# Reshaping a nanobody interface with a YbaK/EbsC family protein

A loop glutamate stood out at the chosen site on the YbaK/EbsC family protein of *Weissella confusa*, beside a valine-rich strand and a helix bearing methionine, lysine and glutamine. The binder was a 112-residue nanobody. All complexes described here were modelled, and every outcome was a prediction drawn from them, not a measurement.

Target sequence: MIAGYAGTRTKTLLLNNSNKTEYYLVVMSDNVRLDLKKFQSTVQSTRLSMASPERLKIKLGVTPGSVSIFGLLNNVDHDVHVYFDEQIVSTETLVFHPNDNTQTWFIKTGDVMKFVQEMGFEPNVVAL

Starting nanobody: EVQLVESGGGLVQAGGSLRLSCVASGITSGLNYMAWYRQPPGNERDWVATITRKRINYADSVKGRFTVSRDNAKNTLYLQMNSLEPEDTATYYCWDYIEGIWGQGTLVTVSS

In silico complex, binder last:
Amino acid sequence: MIAGYAGTRTKTLLLNNSNKTEYYLVVMSDNVRLDLKKFQSTVQSTRLSMASPERLKIKLGVTPGSVSIFGLLNNVDHDVHVYFDEQIVSTETLVFHPNDNTQTWFIKTGDVMKFVQEMGFEPNVVAL
Amino acid sequence: EVQLVESGGGLVQAGGSLRLSCVASGITSGLNYMAWYRQPPGNERDWVATITRKRINYADSVKGRFTVSRDNAKNTLYLQMNSLEPEDTATYYCWDYIEGIWGQGTLVTVSS
């Protein structure tokens, strides 16, 4: 008997502090909303807000709706800090939707983490 | 092949302490990307702590009472649990989130 395995659906957000000196790429389940105040406390940051389309393009080479960990290939300054929600990390497969609705990518969680690490970023894991 | 084996669980009175061990074999990334989770009886698995190369993060419910450490020479991740409460009763698992591997778990029972 074979059951279909759909993985854990995710979304990815880019945040910045008010003076735009620190950036946070947050990967989490797509069915929950990020608690910005809790996240600010967790990372010991000042006020954070969603990065503008201009910041997305500069830091990750992406547009709104296409934010993903793969944009890290374009972050030459390595000033983006990567955070994963602990709830998605404990699952075997993560589901990503690139910026067109006809594409769905199923990637093993460990392979996502290895990609982040190999690109030179720390794959931090916290409660979001 | 990565294998994780937890040990050190047992019965302890409230206010007591235990140290759990997670012995790892076959890890290619070292003990740098690991976590502790716990599953209370009849409940879903809860996050306890994550250790990365640069930092350790704890769930609010265990901050100040639990400490994660590692001994790379022994390939062992530790969870020192102090000031234990009945709510800490659970099966404790270590997790390698790079390799995607769970240990088999070790049961901790905290009696009042």
């Amino acid at each position: 008997m074979i059951a279909g395995y759909a993985g854990t659906r995710t979304k990815t957000l880019l945040l910045n502090n008010s003076n735009k000196t620190e950036y946070y790429l947050v990967v989490m389940s797509d069915n929950v909303r990020l608690d910005l105040k809790k996240f600010q406390s967790t990372v010991q940051s000042t006020r954070l807000s969603m990065a503008s389309p201009e910041r997305l393009k500069i830091k990750l080479g992406v547009t709104p709706g296409s934010v993903s960990i793969f944009g890290l290939l374009n972050n030459v300054d390595h000033d983006v800090h990567v955070y994963f929600d602990e709830q998605i990390v404990s699952t075997e497969t993560l589901v990503f939707h690139p910026n067109d609705n006809t594409q769905t990518w199923f990637i093993k969680t460990g392979d996502v983490m290895k990609f982040v690490q190999e690109m030179g970023f720390e794959p931090n894991v916290v409660a979001l | 092949e990565v294998q994780l084996v937890e040990s050190g669980g047992g019965l302890v009175q409230a206010g007591g302490s235990l140290r759990l061990s997670c012995v790892a074999s076959g890890i290619t990334s070292g003990l740098n990307y690991m976590a502790w989770y716990r599953q209370p009886p009849g409940n879903e698995r809860d996050w306890v702590a994550t250790i990365t190369r640069k930092r350790i993060n704890y769930a609010d419910s265990v901050k100040g009472r639990f400490t994660v450490s590692r001994d790379n020479a022994k390939n062992t991740l530790y969870l020192q649990m102090n000031s234990l409460e009945p709510e800490d009763t659970a099966t404790y698992y270590c997790w390698d989130y790079i390799e995607g591997i769970w240990g088999q778990g070790t049961l901790v029972t905290v009696s009042s």

Numbering runs sequentially along each chain, without an antibody scheme. Initially, the nanobody's CDR1 and CDR2 met that glutamate, E122, while CDR3 lay against the target's M113 and K114. Each mutant was made from the best design so far and compared with it.

## 1. N57I

Predicted affinity fell sharply with N57I in CDR2. The asparagine had rested against the target's V126, but the mutant could not be placed reliably. Despite that nonpolar neighbour, the position may need a polar or unbranched stem.

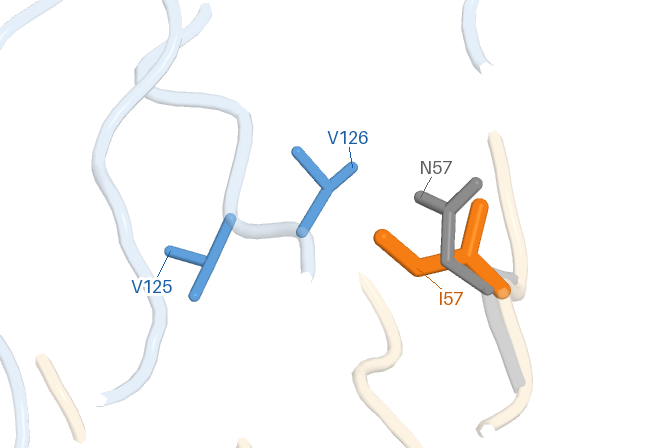
N57I overlaid on the earlier pose near V125 and V126, with the old side chain gray, the new one orange and target residues blue. Throughout, dashed lines are the polar contacts of just the one model drawn; the text counts only contacts that most of the models share.

## 2. T52H

T52H, also in CDR2, brought a large predicted loss. The threonine had hydrogen-bonded to the target's E122. No dependable complex emerged with histidine, whose ring may have been too bulky.

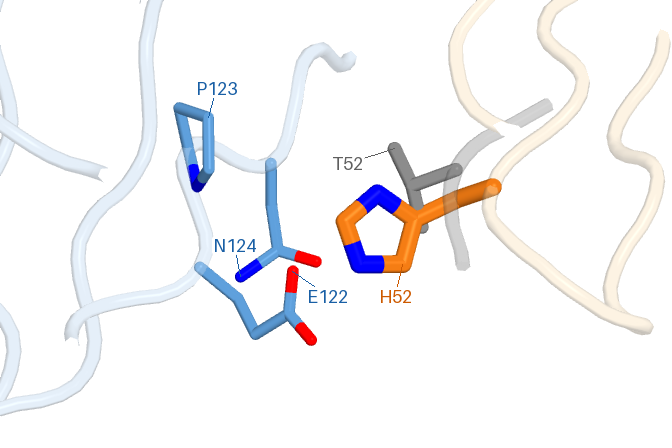
T52H beside target residues E122, P123 and N124.

## 3. N57F+Y97A

N57F+Y97A was predicted to be strongly deleterious, and its binding geometry was uncertain. Y97 in CDR3 had covered the target's M113 and V125 and hydrogen-bonded to the P123 backbone. Alanine could supply little of this, although the ring introduced at 57 might equally have been responsible.

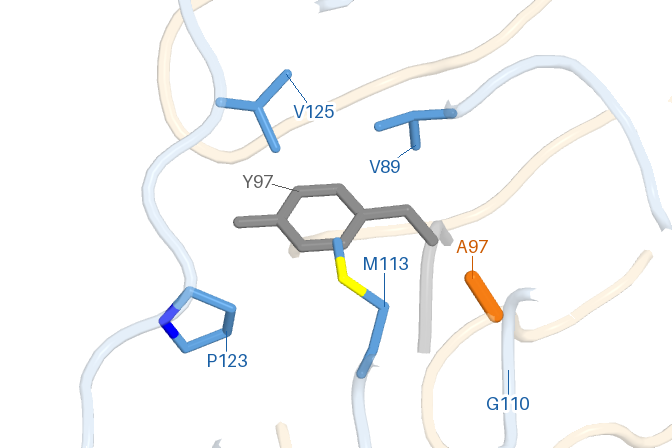
Y97A with target residues V89, M113, P123 and V125.

## 4. Y33W+T50R

Predicted affinity was far lower for Y33W+T50R. Y33 in CDR1 had touched the target's Q117 and P123 and hydrogen-bonded to E122, while T50 in CDR2 lay against V125. Both replacements added bulk, but without a trustworthy model neither could be singled out.

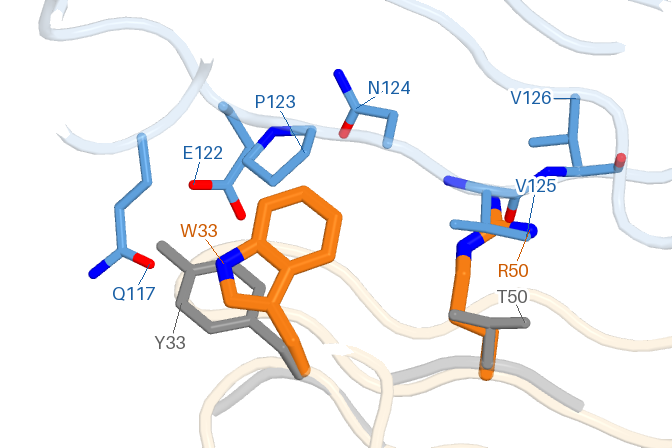
Y33W+T50R overlaid on the earlier pose near Q117, E122, P123 and V125.

## 5. Y33D+Y97L

With Y33D+Y97L, predicted binding was greatly reduced and the orientation unresolved. Both tyrosines lost their rings and hydrogen-bonding hydroxyls. Aspartate might also have been repelled by the target's E122, though its effect was not isolated.

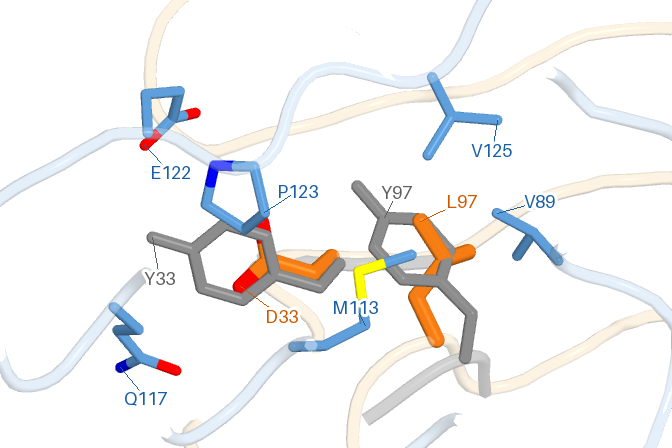
Y33D+Y97L overlaid on the earlier pose near M113, E122, P123 and V125.

## 6. Y97F

Y97F alone lowered predicted affinity and left no reliable placement. Phenylalanine lacked only the hydroxyl, suggesting that the hydrogen bond to the target's P123 backbone mattered in the starting design.

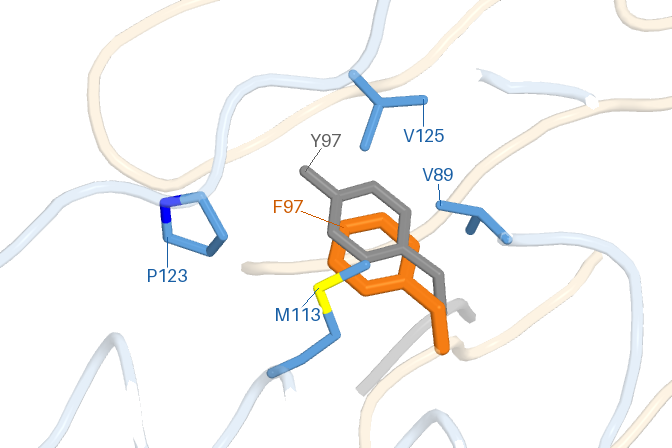
Y97F among target residues V89, M113, P123 and V125.

## 7. T50F

A predicted loss followed T50F. Threonine had fitted against the target's V125, and a rigid ring may have crowded that space, although the mutant's model was too uncertain to show it.

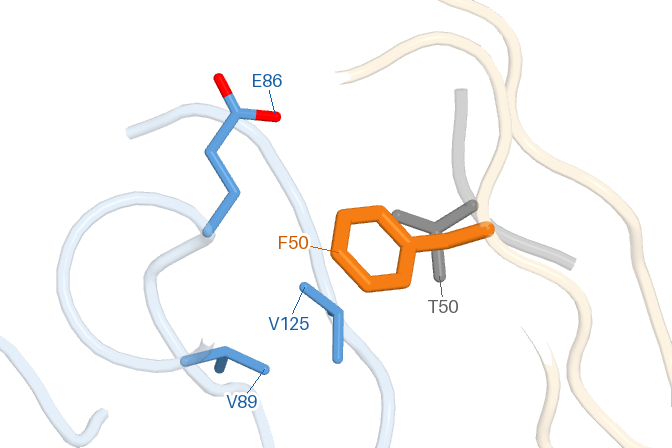
T50F near target residues E86, V89 and V125.

## 8. I98K

I98K in CDR3 was predicted to be deleterious. Isoleucine had leaned on the target's M113 and K114. Lysine plausibly traded nonpolar contact for repulsion from K114, but no credible complex confirmed this.

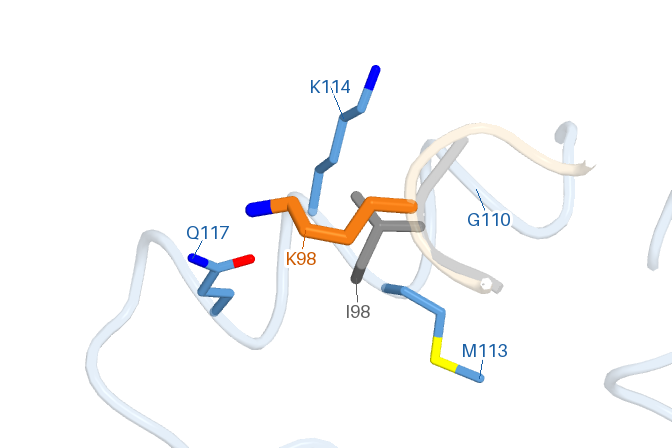
I98K overlaid on the earlier pose near G110, M113, K114 and Q117.

## 9. Y33N

Predicted affinity rose with Y33N, which became the best design so far. Asparagine gave up the tyrosine's contacts with the target's E122 and P123 and hydrogen-bonded to Q117 instead. The bond from this position to E122 was apparently dispensable.

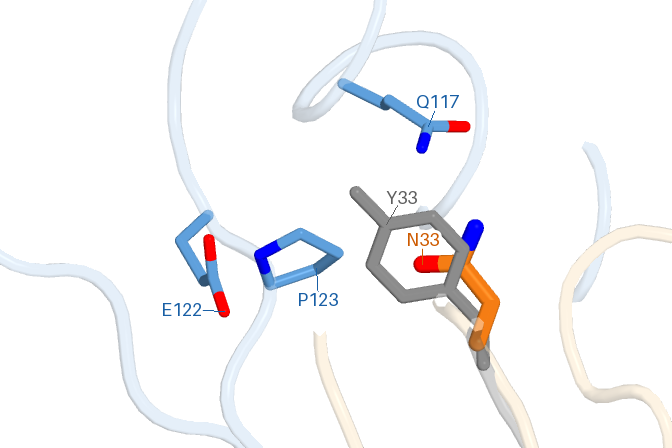
Y33N beside target residues Q117, E122 and P123.

## 10. N33F+R55N

N33F+R55N produced a predicted gain and was carried forward. Phenylalanine exchanged the hydrogen bond to the target's Q117 for packing against Q117 and P123. In CDR2, R55 had bonded to the target's Y83, whereas the shorter N55 bonded to N124.

Elsewhere, the nanobody's W47 reached V125 and R53 reached Q117, but R53 lost a salt bridge to E122, Y97 left V125 and I98 left M113. Neither replacement could be credited alone.

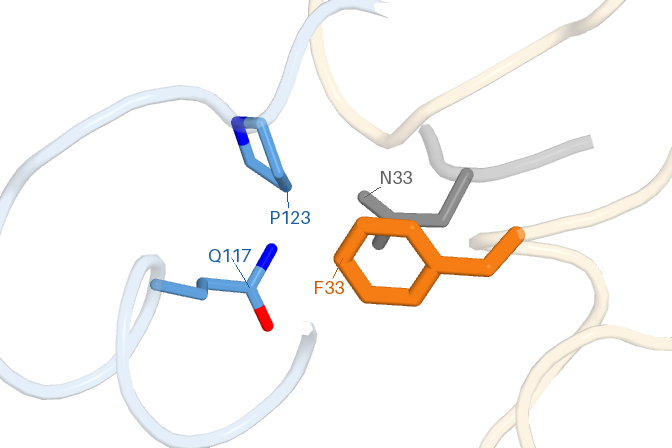
N33F against target residues Q117 and P123.

## 11. N57D

N57D was predicted to be neutral and was not kept. Asparagine had touched the target's V125 and V126; aspartate shifted to N124 and V125 and hydrogen-bonded to the V125 backbone. Unlike isoleucine, it preserved the original shape and polarity, which may explain the tolerance.

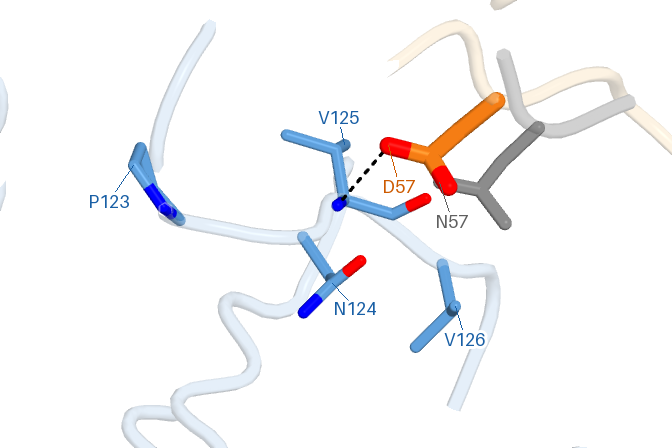
N57D along target residues P123 to V126.

## 12. Y97I

Predicted binding was improved by Y97I, and the replacement was retained. By now the tyrosine lay against the target's V89 and M113 without its bond to P123, perhaps making the hydroxyl expendable. Isoleucine kept only V89, while the nanobody's W95 gained contact with T91. These contacts did not clearly explain the gain.

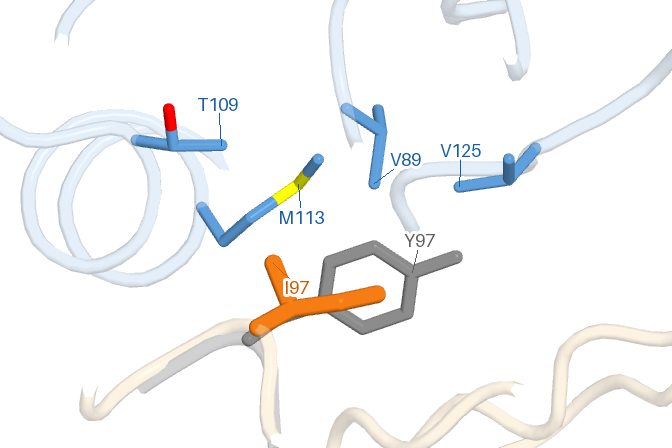
Y97I among target residues V89, T109, M113 and V125.

## 13. F33L+I97Y

F33L+I97Y raised predicted affinity and became the best design so far. Leucine kept the phenylalanine's current contacts with the target's M113 and Q117 but left P123, and the restored tyrosine regained M113. The nanobody's N32 backbone bonded to Q117, while hydrogen bonds from Y37, R53 and W95 disappeared.

Because this design differed from mutant 10 only by F33L, leucine appeared preferable to phenylalanine when Y97 was present, perhaps fitting the helix more easily.

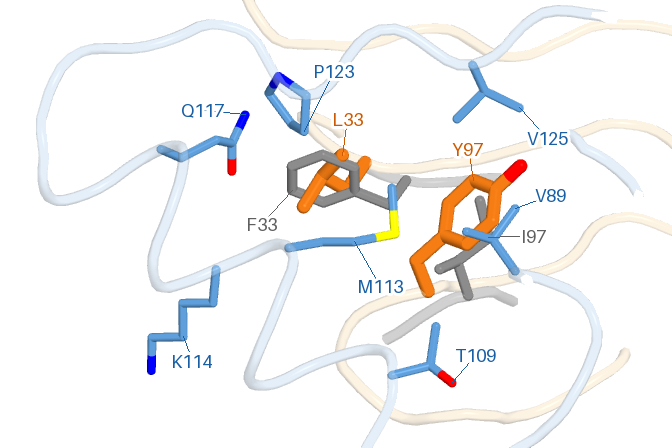
F33L+I97Y with target residues V89, M113, Q117 and P123.

## 14. T50E

Predicted binding was essentially unchanged by T50E, so threonine stayed. Glutamate kept contact with the target's V125, bonded to its backbone and reached N124. Its flexibility may have avoided the crowding proposed for phenylalanine, while the withdrawal of the nanobody's L33 from Q117 and N57 from V125 may have offset any benefit.

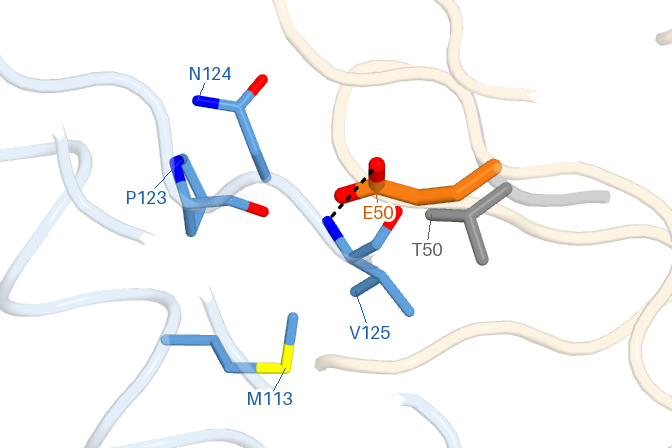
T50E near target residues M113, P123, N124 and V125.

## 15. N55S+I98Q

Predicted affinity was lower with N55S+I98Q, which was discarded. Serine lost the hydrogen bond to the target's N124, and glutamine, like the isoleucine by this stage, only grazed the helix. The nanobody's N57 also left V126. The missing bond was a plausible cause, but the replacements were not separated.

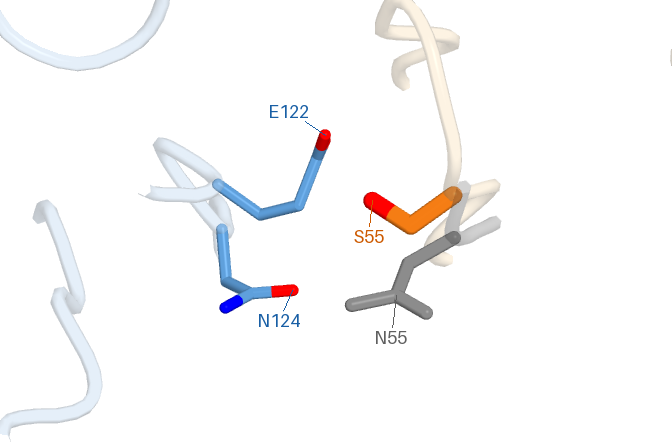
N55S beside target residues E122 and N124.

## 16. T52D

T52D gave neither a predicted gain nor a loss and was set aside. Threonine had bonded to the target's E122 and touched P123; aspartate instead placed a negative charge close to E122. New hydrogen bonds from the nanobody's R53 to F121 and E122, and from N57 to N124, may have compensated.

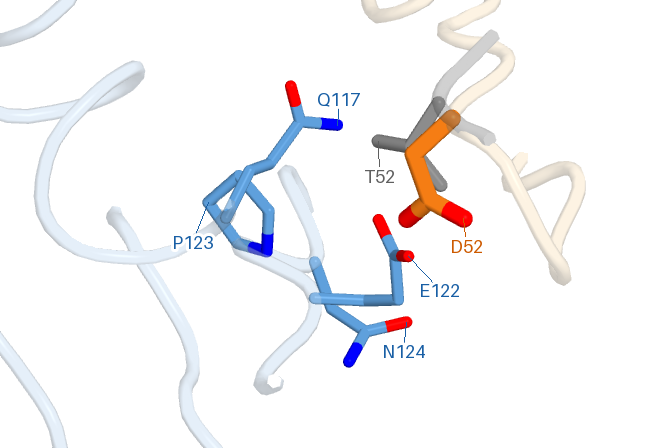
T52D with target residues Q117, E122, P123 and N124.

## 17. R53M

R53M in CDR2 left predicted affinity about level and was not adopted. Arginine had formed a salt bridge with the target's E122 in the current model, whereas methionine bonded to it through the backbone. The positive charge therefore seemed unnecessary.

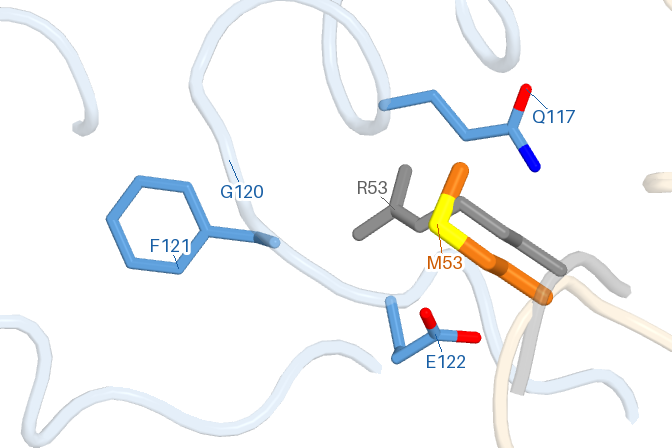
R53M near target residues Q117, G120, F121 and E122.

## 18. W95Y

W95Y in CDR3 was predicted to be beneficial and was kept. Both rings made only glancing contact with the target's V89 and S90, and the nanobody's N32 lost its backbone bond to Q117. The contacts left the gain unexplained.

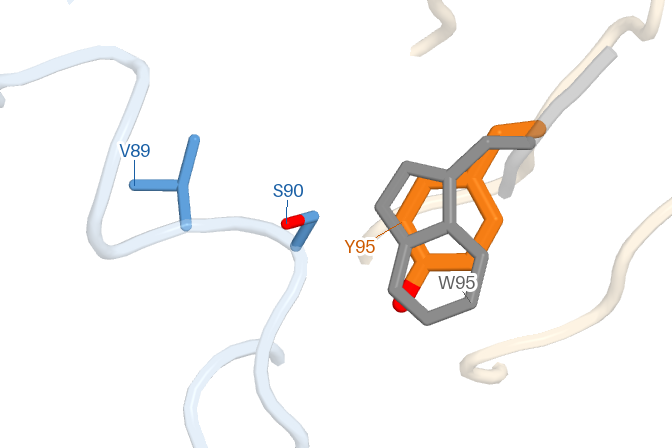
W95Y beside target residues V89 and S90.

## 19. Y97S+I98N

Predicted affinity fell steeply with Y97S+I98N, which was rejected. Tyrosine had covered the target's V89 and M113, but serine merely brushed V89 and G110. Position 98 remained peripheral, while the nanobody's T52 left P123 and N57 left V126. Lost nonpolar packing at 97 was the likelier cause, though not an isolated one.

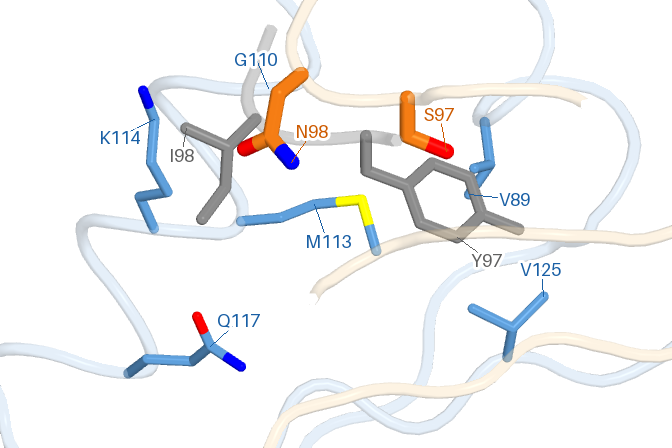
Y97S+I98N near target residues V89, G110, M113 and K114.

## What the predictions favored

Mutant 18 was the best design overall, differing from the start by Y33L+R55N+W95Y. Its interface was modelled with confidence, and its predicted affinity was far higher than that of the starting nanobody.

Final nanobody: EVQLVESGGGLVQAGGSLRLSCVASGITSGLNLMAWYRQPPGNERDWVATITRKNINYADSVKGRFTVSRDNAKNTLYLQMNSLEPEDTATYYCYDYIEGIWGQGTLVTVSS

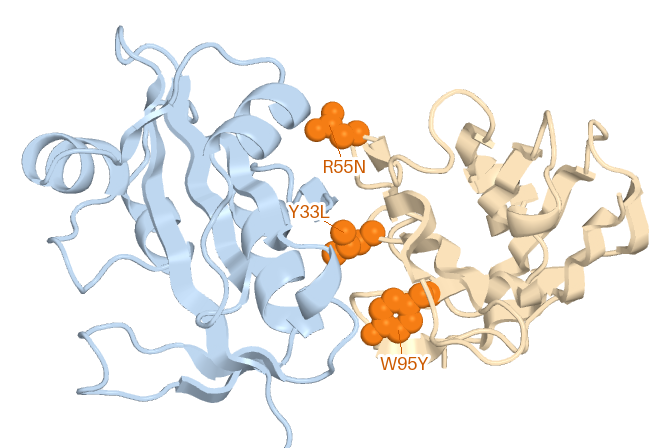
The final complex, with the target pale blue, the nanobody pale orange and side chains differing from the start as orange spheres.

The predictions favored nonpolar cover for the target's V89, M113 and Q117: leucine at nanobody position 33 and a substantial side chain, tyrosine or in one background isoleucine, at 97. Tyrosine was preferred to tryptophan at 95. From the framework, Y37 met the target's S90, and W47 met E86, V125 and V126; neither was varied.

Along the target's loop and strand, the favored CDR2 used compact polar residues. T52 and the backbones of R53 and K54 bonded to E122, N55 bonded to N124, T50 touched V125, and N57 touched V125 and V126. Acidic residues at 50, 52 or 57 were tolerated without predicted benefit. The models argued against rings at 50 or 52, isoleucine at 57 and lysine at 98, and, less conclusively, against very small residues at 55 or 97.